Substitutions in a minibinder against a Caenorhabditis RGS domain-containing protein

The binder covers a mostly helical surface on its target, an RGS domain-containing protein from Caenorhabditis. Helices and adjoining loops present a mixture of nonpolar side chains, hydroxyl groups and charges of both signs.

The target sequence is: MVSFLCFCRSSAAVTPFEPLTAEAVREWAVNFDNLLNSKRGQKEFLSYLKKEHSECNFLFWQSVEKLKAESNQGTVKEMVHTIYHDFLAAEAVMQININATNQGIAREALGNPTPHAFDPVQQEIYGLMKRDSYGRYIRSDSYKELLASFEPEGTNSVTN

The starting design, a 92-residue minibinder, is: MASREERVERARRLFRNLRRKAEKEKPSKDKIKSFIIDSRWALYENLEPEDRKEANRRIDKFKKEFEKELSPEEAKEALLKLLEIIEKEISQ

Co-folded model of the target and the binder:
């Protein structure tokens, strides 16, 4: 777990939009954590995953990041229940697939809601994304077109 | 830090934006699922517990209904009404 710079997420709505650079976009391809530590990187990755209809794992991951940043115990309890029933329950609207051990951990979280209740589940989902959808994104036209749009002379007539 | 009023107004803008996005989508139950998640985030990130309790209850009720009891067209219409109601309620 390397992306817990809580101040970055908690200040997202107030922080001025920083210009994205080609160097920053290239760093996303160096490793998955660079992408996840970038607010713009998460936005671009999510947009790609929605085109694939494969965003459930990442939405779960982001929800657990928000849970881990929460200090109010009443809110923690609410978020644990919401995350479980939206992503992990048999009837979940955005059901993710996890191993049997982590199924057990997820069920126990309802009885002991803490900001870290889903950490092992999140780590499994991180690994799945790192081995699968992350590689597809970095090789995608979506990534290549974004990187190309930052060329100093390359203001292209691309719609966006 | 943003005041409670500023955070409430930010949540209202997020719900207006969600409604605008949902209006553009074809009727599809799969697309509605993402809006449920985005609505949760708008509430938890911006509102105190007392300000979001009723909205969460409405989202839970909609979640239970939309897959089994509504056509895709009815589900989209119900989603649009839900987002509008929540926006209006959180300004109160």
């Amino acid at each position: 777990m390397v992306s817990f710079l809580c101040f970055c997420r908690s200040s997202a709505a107030v922080t001025p939009f920083e210009p994205l650079t080609a160097e920053a976009v290239r760093e996303w391809a160096v490793n998955f954590d660079n992408l996840l530590n970038s607010k713009r990187g998460q936005k671009e990755f999510l947009s790609y995953l929605k085109k694939e209809h494969s965003e459930c794992n990442f939405l779960f991951w982001q929800s657990v990041e928000k849970l881990k940043a929460e200090s109010n115990q009443g809110t923690v309890k609410e978020m644990v229940h919401t995350i479980y029933h939206d992503f992990l329950a048999a009837e979940a609207v955005m059901q993710i697939n996890i191993n049997a051990t982590n199924q057990g951990i997820a069920r126990e979280a309802l009885g002991n809601p803490t900001p870290h209740a889903f950490d092992p589940v999140q780590q499994e989902i991180y690994g799945l994304m790192k081995r699968d959808s992350y590689g597809r994104y970095i090789r995608s036209d979506s990534y290549k077109e974004l990187l190309a749009s930052f060329e100093p002379e390359g203001t292209n007539s691309v719609t966006n | 830090m943003a005041s409670r009023e500023e955070r409430v107004e930010r949540a209202r803008r997020l719900f207006r934006n969600l409604r605008r996005k949902a209006e553009k989508e074809k009727p599809s139950k799969d697309k509605i699922k993402s809006f449920i998640i985005d609505s949760r985030w708008a509430l938890y990130e911006n509102l105190e517990p007392e300000d979001r309790k009723e909205a969460n209850r409405r989202i839970d009720k909609f979640k239970k209904e939309f897959e089994k009891e509504l056509s895709p067209e009815e589900a989209k219409e119900a989603l649009l009404k839900l987002l509008e109601i929540i926006e209006k309620e959180i300004s109160q």

All structures and binding effects described here are computed, and none is measured. The binder meets the target with its second and third helices. Each round makes one or two substitutions in the template, meaning the best design so far, and compares the variant with it.

1. The first round puts tyrosine in place of Ile37, a second-helix residue that rests against the target's Leu59, Asp86, Phe87 and Met94. With tyrosine in place, the binder is predicted to underperform the template by a wide margin. No reliable bound arrangement emerges. This largely nonpolar patch probably lacks room for an aromatic ring tipped with a hydroxyl, and Ile37 stays.

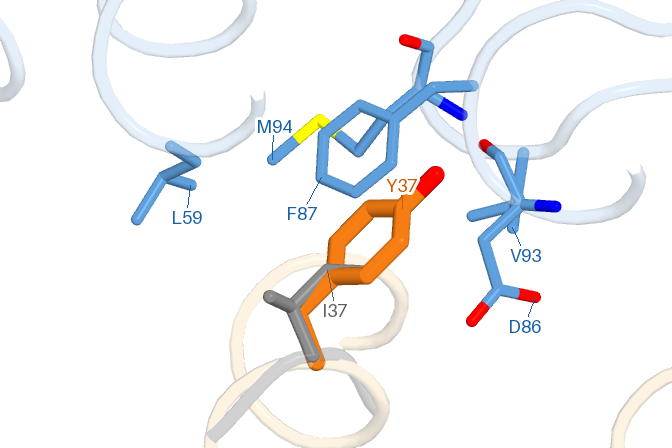
Tyrosine in place of Ile37, overlaid on the template's pose near target Leu59, Asp86, Phe87 and Met94, with the old side chain gray, the new one orange and target residues blue. Only one of the repeated predictions is pictured each time, with dashes for its possible hydrogen bonds; the text counts only contacts that most of the models share.

2. Next comes histidine in place of Arg52, which reaches from the third helix to form a hydrogen bond with target Thr75 and a salt bridge with target Glu78. The substitution sharply reduces predicted affinity, and the binder cannot be placed with confidence. Histidine is shorter and mostly uncharged at neutral pH, so it plausibly fails to serve both partners.

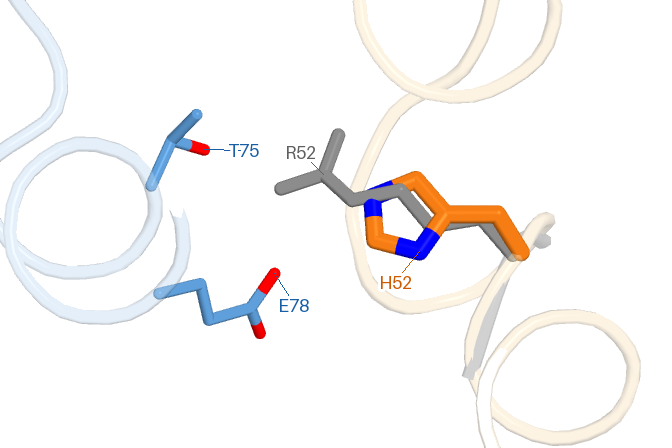
Histidine in place of Arg52, overlaid on the template's pose near target Thr75 and Glu78.

3. This round combines valine in place of Ile36, which grazes target Val93, with glutamate in place of Ile37, at the patch around target Phe87. The pair is a large predicted loss for binding, with no dependable complex to inspect. Burying a carboxylate among nonpolar groups is costly, which makes glutamate the likelier cause, although the two changes are not separated.

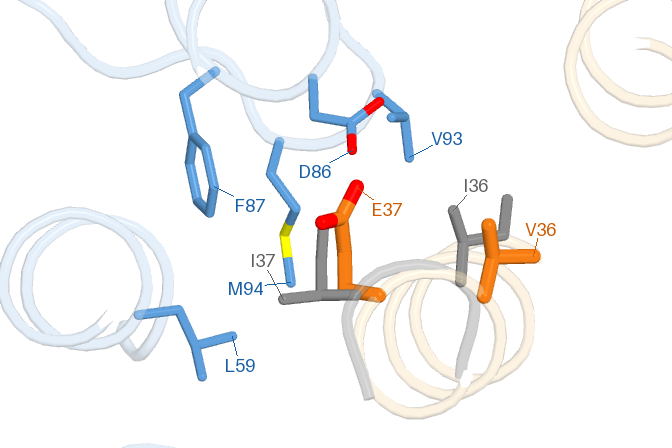
Valine in place of Ile36 and glutamate in place of Ile37, overlaid on the template's pose near target Leu59, Phe87, Val93 and Met94.

4. The variant has threonine in place of Arg40 and tyrosine in place of Arg52. On the second helix, Arg40 lies against target Thr82 and pairs with target Asp86, while Arg52 holds target Thr75 and Glu78. With both substitutions, the binder is expected to fall far short of the template. Its placement is uncertain, perhaps because two acidic target residues lose positive partners at once.

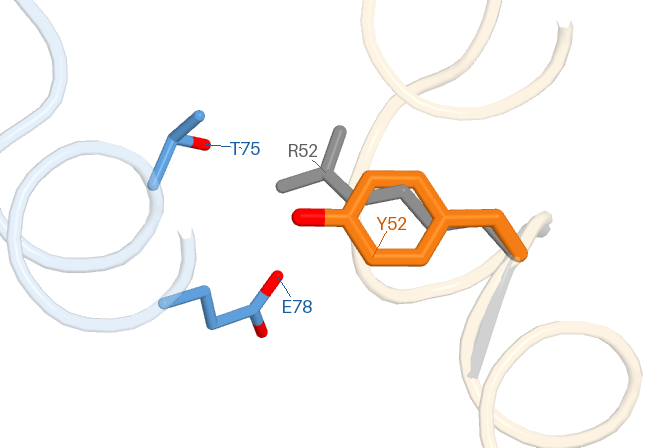
Tyrosine in place of Arg52, overlaid on the template's pose beside target Thr75 and Glu78.

5. The second helix receives valine in place of Ile36, which grazes target Val93, and isoleucine in place of Asp38, which forms a salt bridge with target Lys50. Together they enhance predicted affinity, and the variant becomes the template. Val36 only brushes target Asp86, Ile38 has no consistent partner, and binder Ile37 loses its packing against target Leu59. These contacts do not explain the gain, and neither substitution can take sole credit. The salt bridge does, however, appear dispensable.

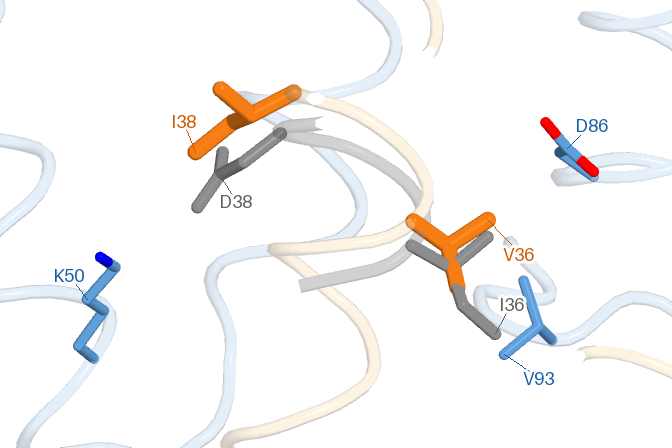
Valine in place of Ile36 and isoleucine in place of Asp38, with target Lys50, Asp86 and Val93.

6. Glutamine goes in place of Ser34, on the second helix, and methionine in place of Lys68, in a loop. The serine lightly touches target Lys50, Leu59 and Met94, and the lysine skims target Glu91. The combination is a heavy loss for modelled binding and gives no trustworthy pose. Position 34 may have room only for something small, though removing a positive charge near the target's glutamate could also matter.

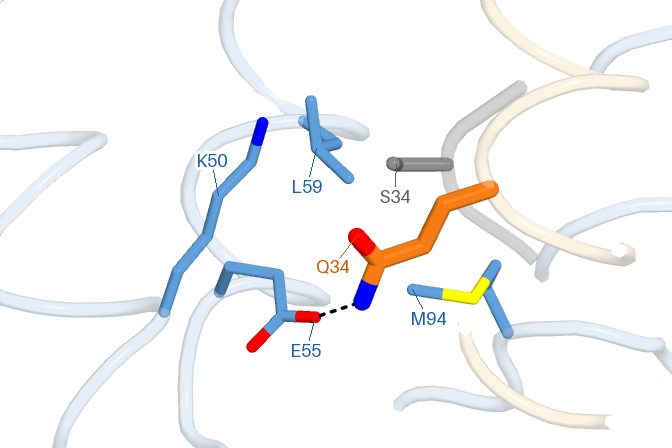
Glutamine in place of Ser34, with target Lys50, Glu55, Leu59 and Met94.

7. This round tries methionine in place of Tyr44 and leucine in place of Arg52. The second-helix tyrosine lies across target Glu78, Met79 and Thr82, sharing the glutamate with Arg52. With these in place, the binder is predicted to underperform the template badly, and its position is unresolved. Methionine lacks the ring's flat face, and leucine's side chain offers neither charge nor hydrogen bonds, so either could be responsible.

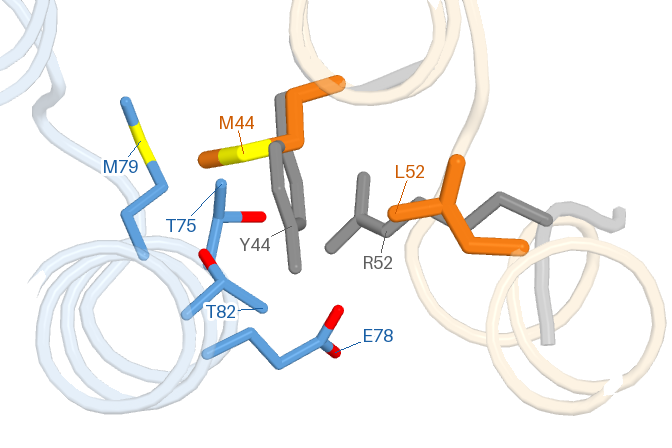
Methionine in place of Tyr44 and leucine in place of Arg52, overlaid on the template's pose near target Thr75, Glu78, Met79 and Thr82.

8. Tryptophan goes in place of Glu45, a second-helix residue that leans on target Lys66 and forms a salt bridge with it. The substitution greatly reduces computed affinity, leaving no credible bound structure. Tryptophan removes the complementary charge and adds considerable bulk, and both may contribute.

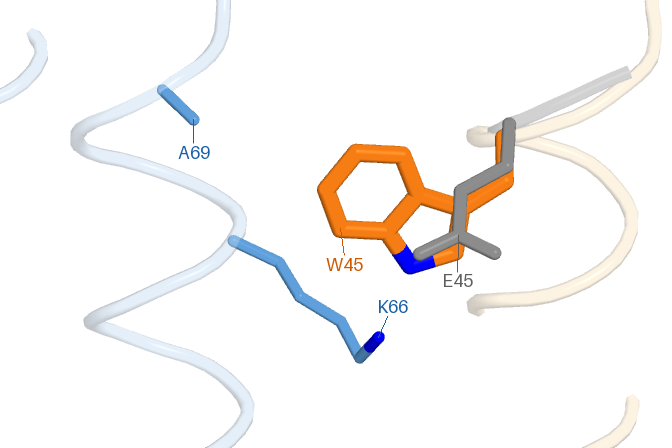
Tryptophan in place of Glu45, overlaid on the template's pose near target Lys66 and Ala69.

9. The third helix takes arginine in place of Glu67, which has only marginal contact with target Val93. Arginine is a predicted gain for binding and joins Val36 and Ile38 in the template. It settles against target Glu91, while binder Lys31 gains packing against target His53, and binder Val36 against target Val93. Exchanging a negative charge for a positive one near a glutamate probably improves the electrostatics, although no salt bridge is modelled.

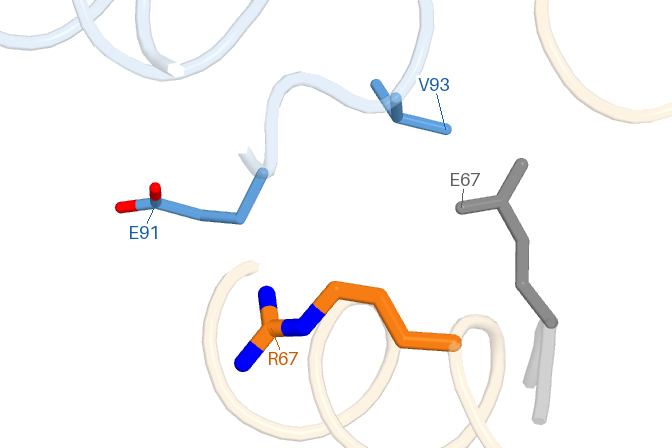
Arginine in place of Glu67, with target Glu91 and Val93.

10. Leucine goes in place of Lys63, a third-helix residue that hydrogen-bonds to the backbone of target His85 and both touches and charge-pairs with target Asp86. With leucine in place, the binder roughly matches the template in predicted binding, so lysine stays. The binder shifts, and Leu63 meets target Val93. Hydrogen bonds appear from binder Ser34 to target Lys50 and from binder Arg67 to the backbone of target Glu91. Meanwhile, binder Lys31 leaves target His53, and binder Lys33 and Val36 lose their packing against target Val93. The gains and losses may simply cancel.

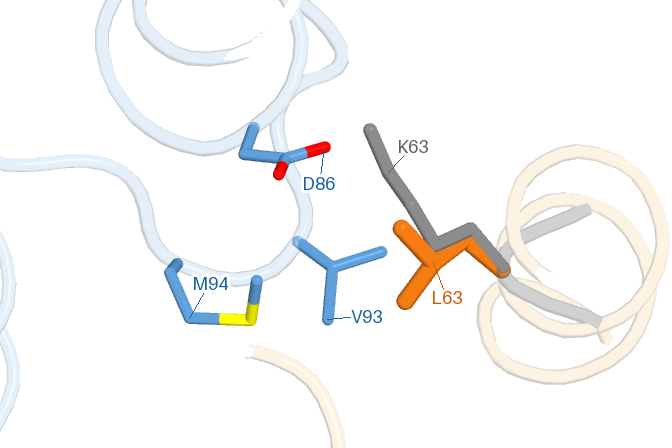
Leucine in place of Lys63, with the old binder overlaid on the new pose near target Asp86, Val93 and Met94.

11. The variant carries aspartate in place of Glu45, the partner of target Lys66. The substitution is about neutral for predicted affinity and is not carried forward. Asp45 keeps the salt bridge without the accompanying packing, and binder Tyr44 no longer rests on target Thr82. Set beside the tryptophan result, this suggests that an acidic side chain of either length suits the site.

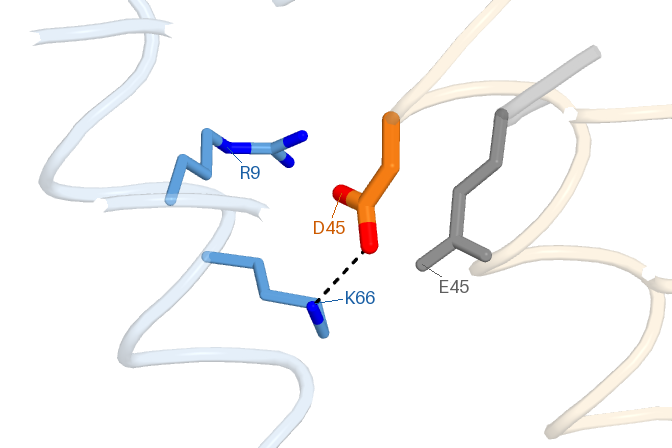
Aspartate in place of Glu45, with target Arg9 and Lys66.

12. Histidine in place of Arg52 returns, now with valine in place of Phe66, also on the third helix. The arginine engages target Thr75 and Glu78, and the phenylalanine sits against target Val93. The pair is a large computed loss for binding, without a reliable pose. Histidine alone is damaging in round 2, so this result says little about valine.

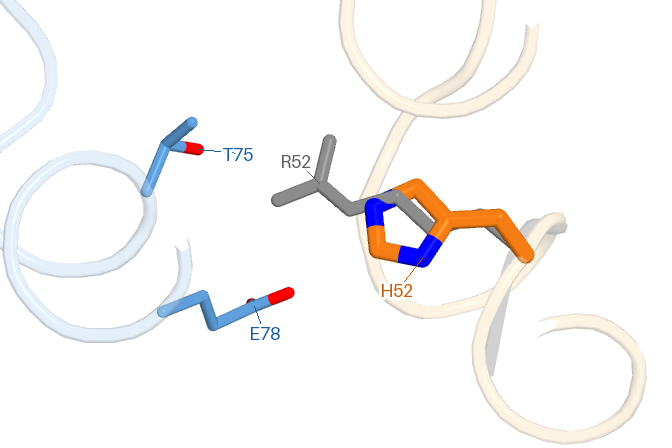
Histidine in place of Arg52, overlaid on the template's pose beside target Thr75 and Glu78.

13. Glutamine goes in place of Ile38, which in the current template just brushes target Lys50. With glutamine in place, the binder is expected to perform much like the template, which keeps isoleucine. Gln38 makes the same faint contact. Since polar and nonpolar side chains fare alike, the gain in round 5 is unlikely to depend on hydrophobic packing here.

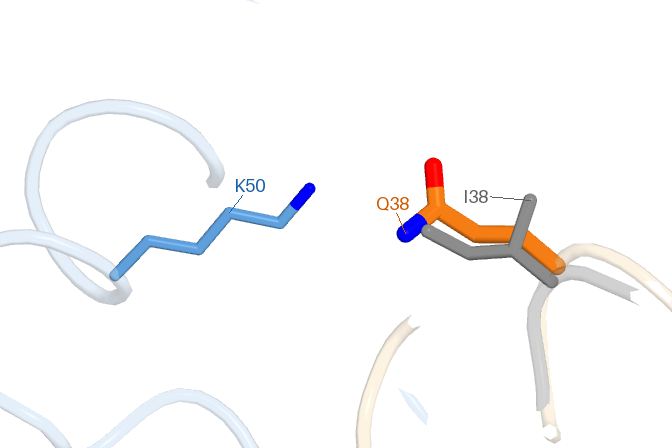
Glutamine in place of Ile38, with target Lys50.

14. The second helix receives glutamine in place of Lys33 and leucine in place of Ile37. The lysine lies along target Val93 and Met94, and the isoleucine against target Asp86, Phe87 and Met94. The substitutions strongly reduce predicted affinity, and no convincing complex results. Leucine branches differently from isoleucine, so the patch may be selective for shape, but losing lysine's long aliphatic stem or its charge is another possible cause.

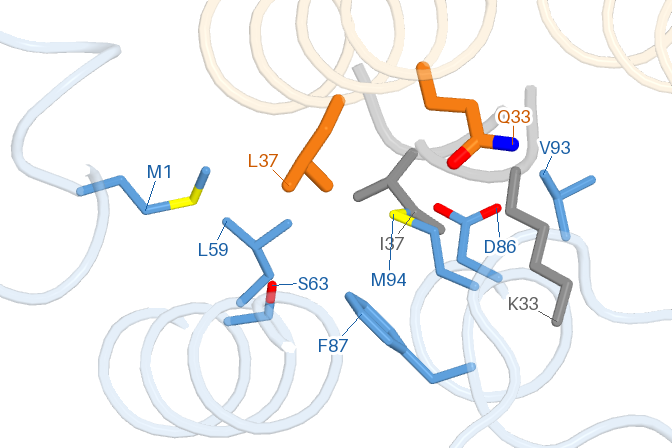
Glutamine in place of Lys33 and leucine in place of Ile37, with target residues including Asp86, Phe87, Val93 and Met94.

15. This round puts methionine in place of Arg40 and tyrosine in place of Arg52, the respective partners of target Asp86 and Glu78. The combination is a major loss for modelled binding, and the new contacts cannot be assigned. Methionine preserves much of arginine's reach but none of its charge, so missing salt bridges are a plausible explanation, as in round 4.

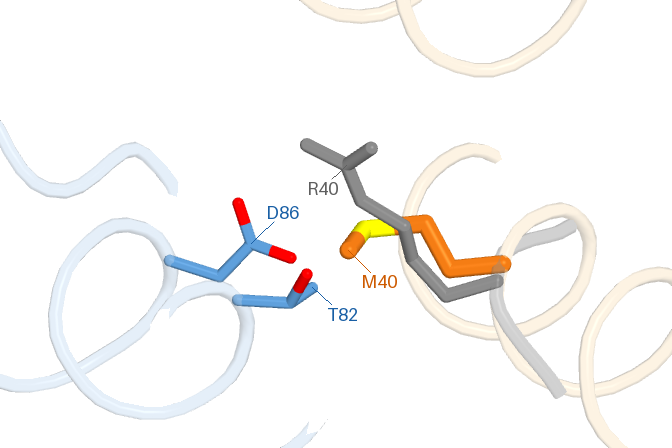
Methionine in place of Arg40, overlaid on the template's pose near target Thr82 and Asp86.

16. Phenylalanine goes in place of Lys31, a second-helix residue resting against target His53. With phenylalanine in place, the binder is predicted to trail far behind the template. The ring finds no steady partner and the binder moves, so that its Val36, Ile37 and Tyr44 lose packing against target Val93, Met94 and Thr82, respectively. The flexible lysine may help seat the whole helix.

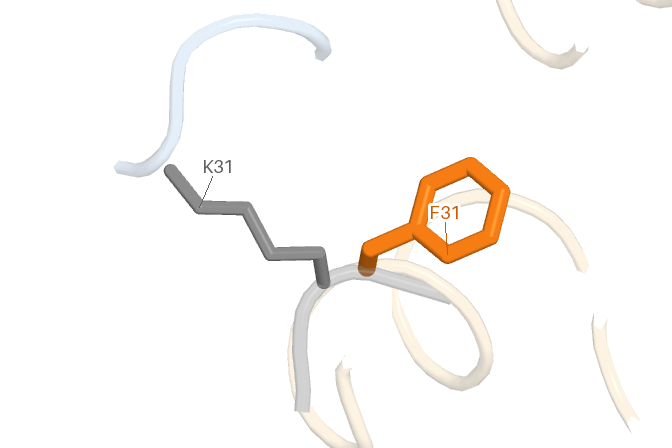
Phenylalanine in place of Lys31, with the old binder overlaid on the new pose and no target residue near enough to draw.

17. The variant has aspartate in place of Ser34 and serine in place of Ile38. Both original residues graze target Lys50, and Ser34 also skims target Glu55, Leu59 and Met94. The substitutions greatly reduce expected affinity and leave the pose in doubt. Given that position 38 tolerates glutamine, suspicion leans toward Asp34, which may crowd the site or repel target Glu55. That would fit round 6, though neither round isolates position 34.

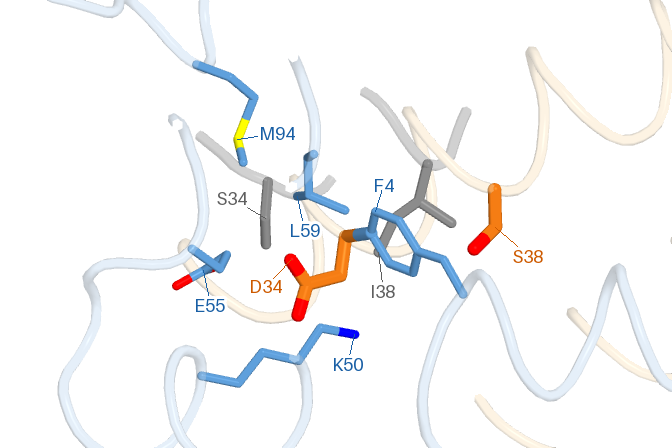
Aspartate in place of Ser34 and serine in place of Ile38, with target Phe4, Lys50, Glu55, Leu59 and Met94.

18. Leucine in place of Arg40 comes with asparagine in place of Arg52, changing the residues that form salt bridges with target Asp86 and Glu78. The pair is a large predicted loss for binding, with no dependable placement. Asparagine can donate hydrogen bonds but is probably too short to stand in for arginine, and neither new residue supplies a charge.

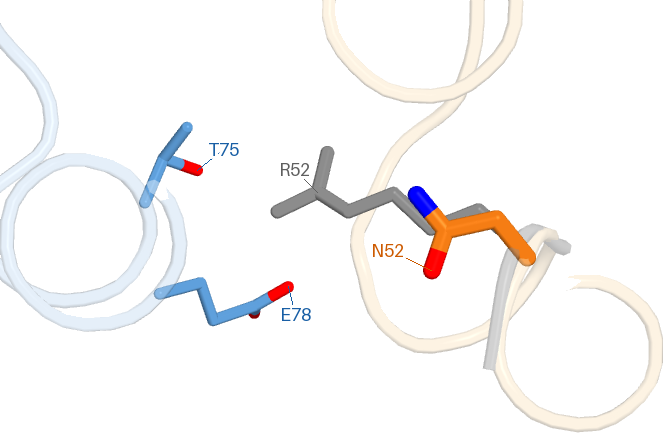
Asparagine in place of Arg52, overlaid on the template's pose near target Thr75 and Glu78.

The best design overall is the template from round 9, with valine in place of Ile36, isoleucine in place of Asp38 and arginine in place of Glu67. It is predicted to bind far better than the starting design, and its interface is modelled with confidence.

Its sequence is: MASREERVERARRLFRNLRRKAEKEKPSKDKIKSFVIISRWALYENLEPEDRKEANRRIDKFKKEFRKELSPEEAKEALLKLLEIIEKEISQ

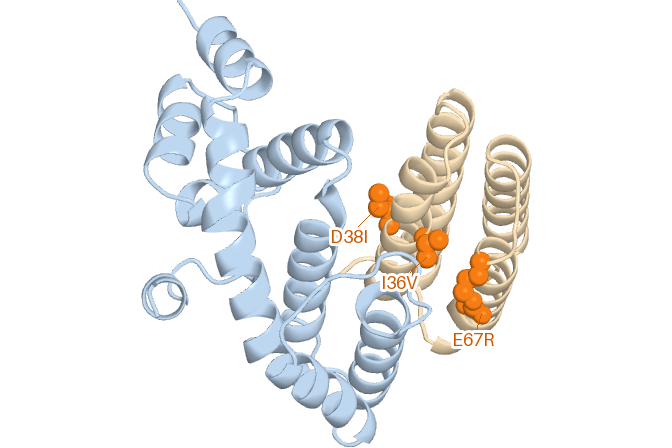
The whole final complex, with the target pale blue, the binder pale orange and the side chains that differ from the start as orange spheres.

The predictions favor nonpolar packing flanked by complementary charges. On the binder's second helix, isoleucine at 37 fits against target Phe87 and Met94, and Tyr44 covers target Glu78, Met79 and Thr82. Binder Trp41, which is never varied, lies against target Leu59, Gln62 and Lys66 and hydrogen-bonds to target Ser63. Binder Lys33, Val36 and Phe66 gather around target Val93, and lysine is preferred to phenylalanine at 31, beside target His53.

The favored charges on the binder are arginine at 52 for target Glu78, arginine at 67 near target Glu91, and either acidic residue at 45 for target Lys66. Arginine at 40 appears to suit target Asp86, although it is only ever changed together with Arg52. There is some latitude at binder position 38, which accepts isoleucine or glutamine, and at 63, which accepts lysine or leucine. The predictions argue most directly against bulky aromatic residues at 31, 37 and 45 and against histidine at 52. Less certainly, because the evidence comes from paired substitutions, they also discourage enlarging the binder's Ser34, removing its Tyr44 ring, or putting glutamate or leucine in place of its Ile37.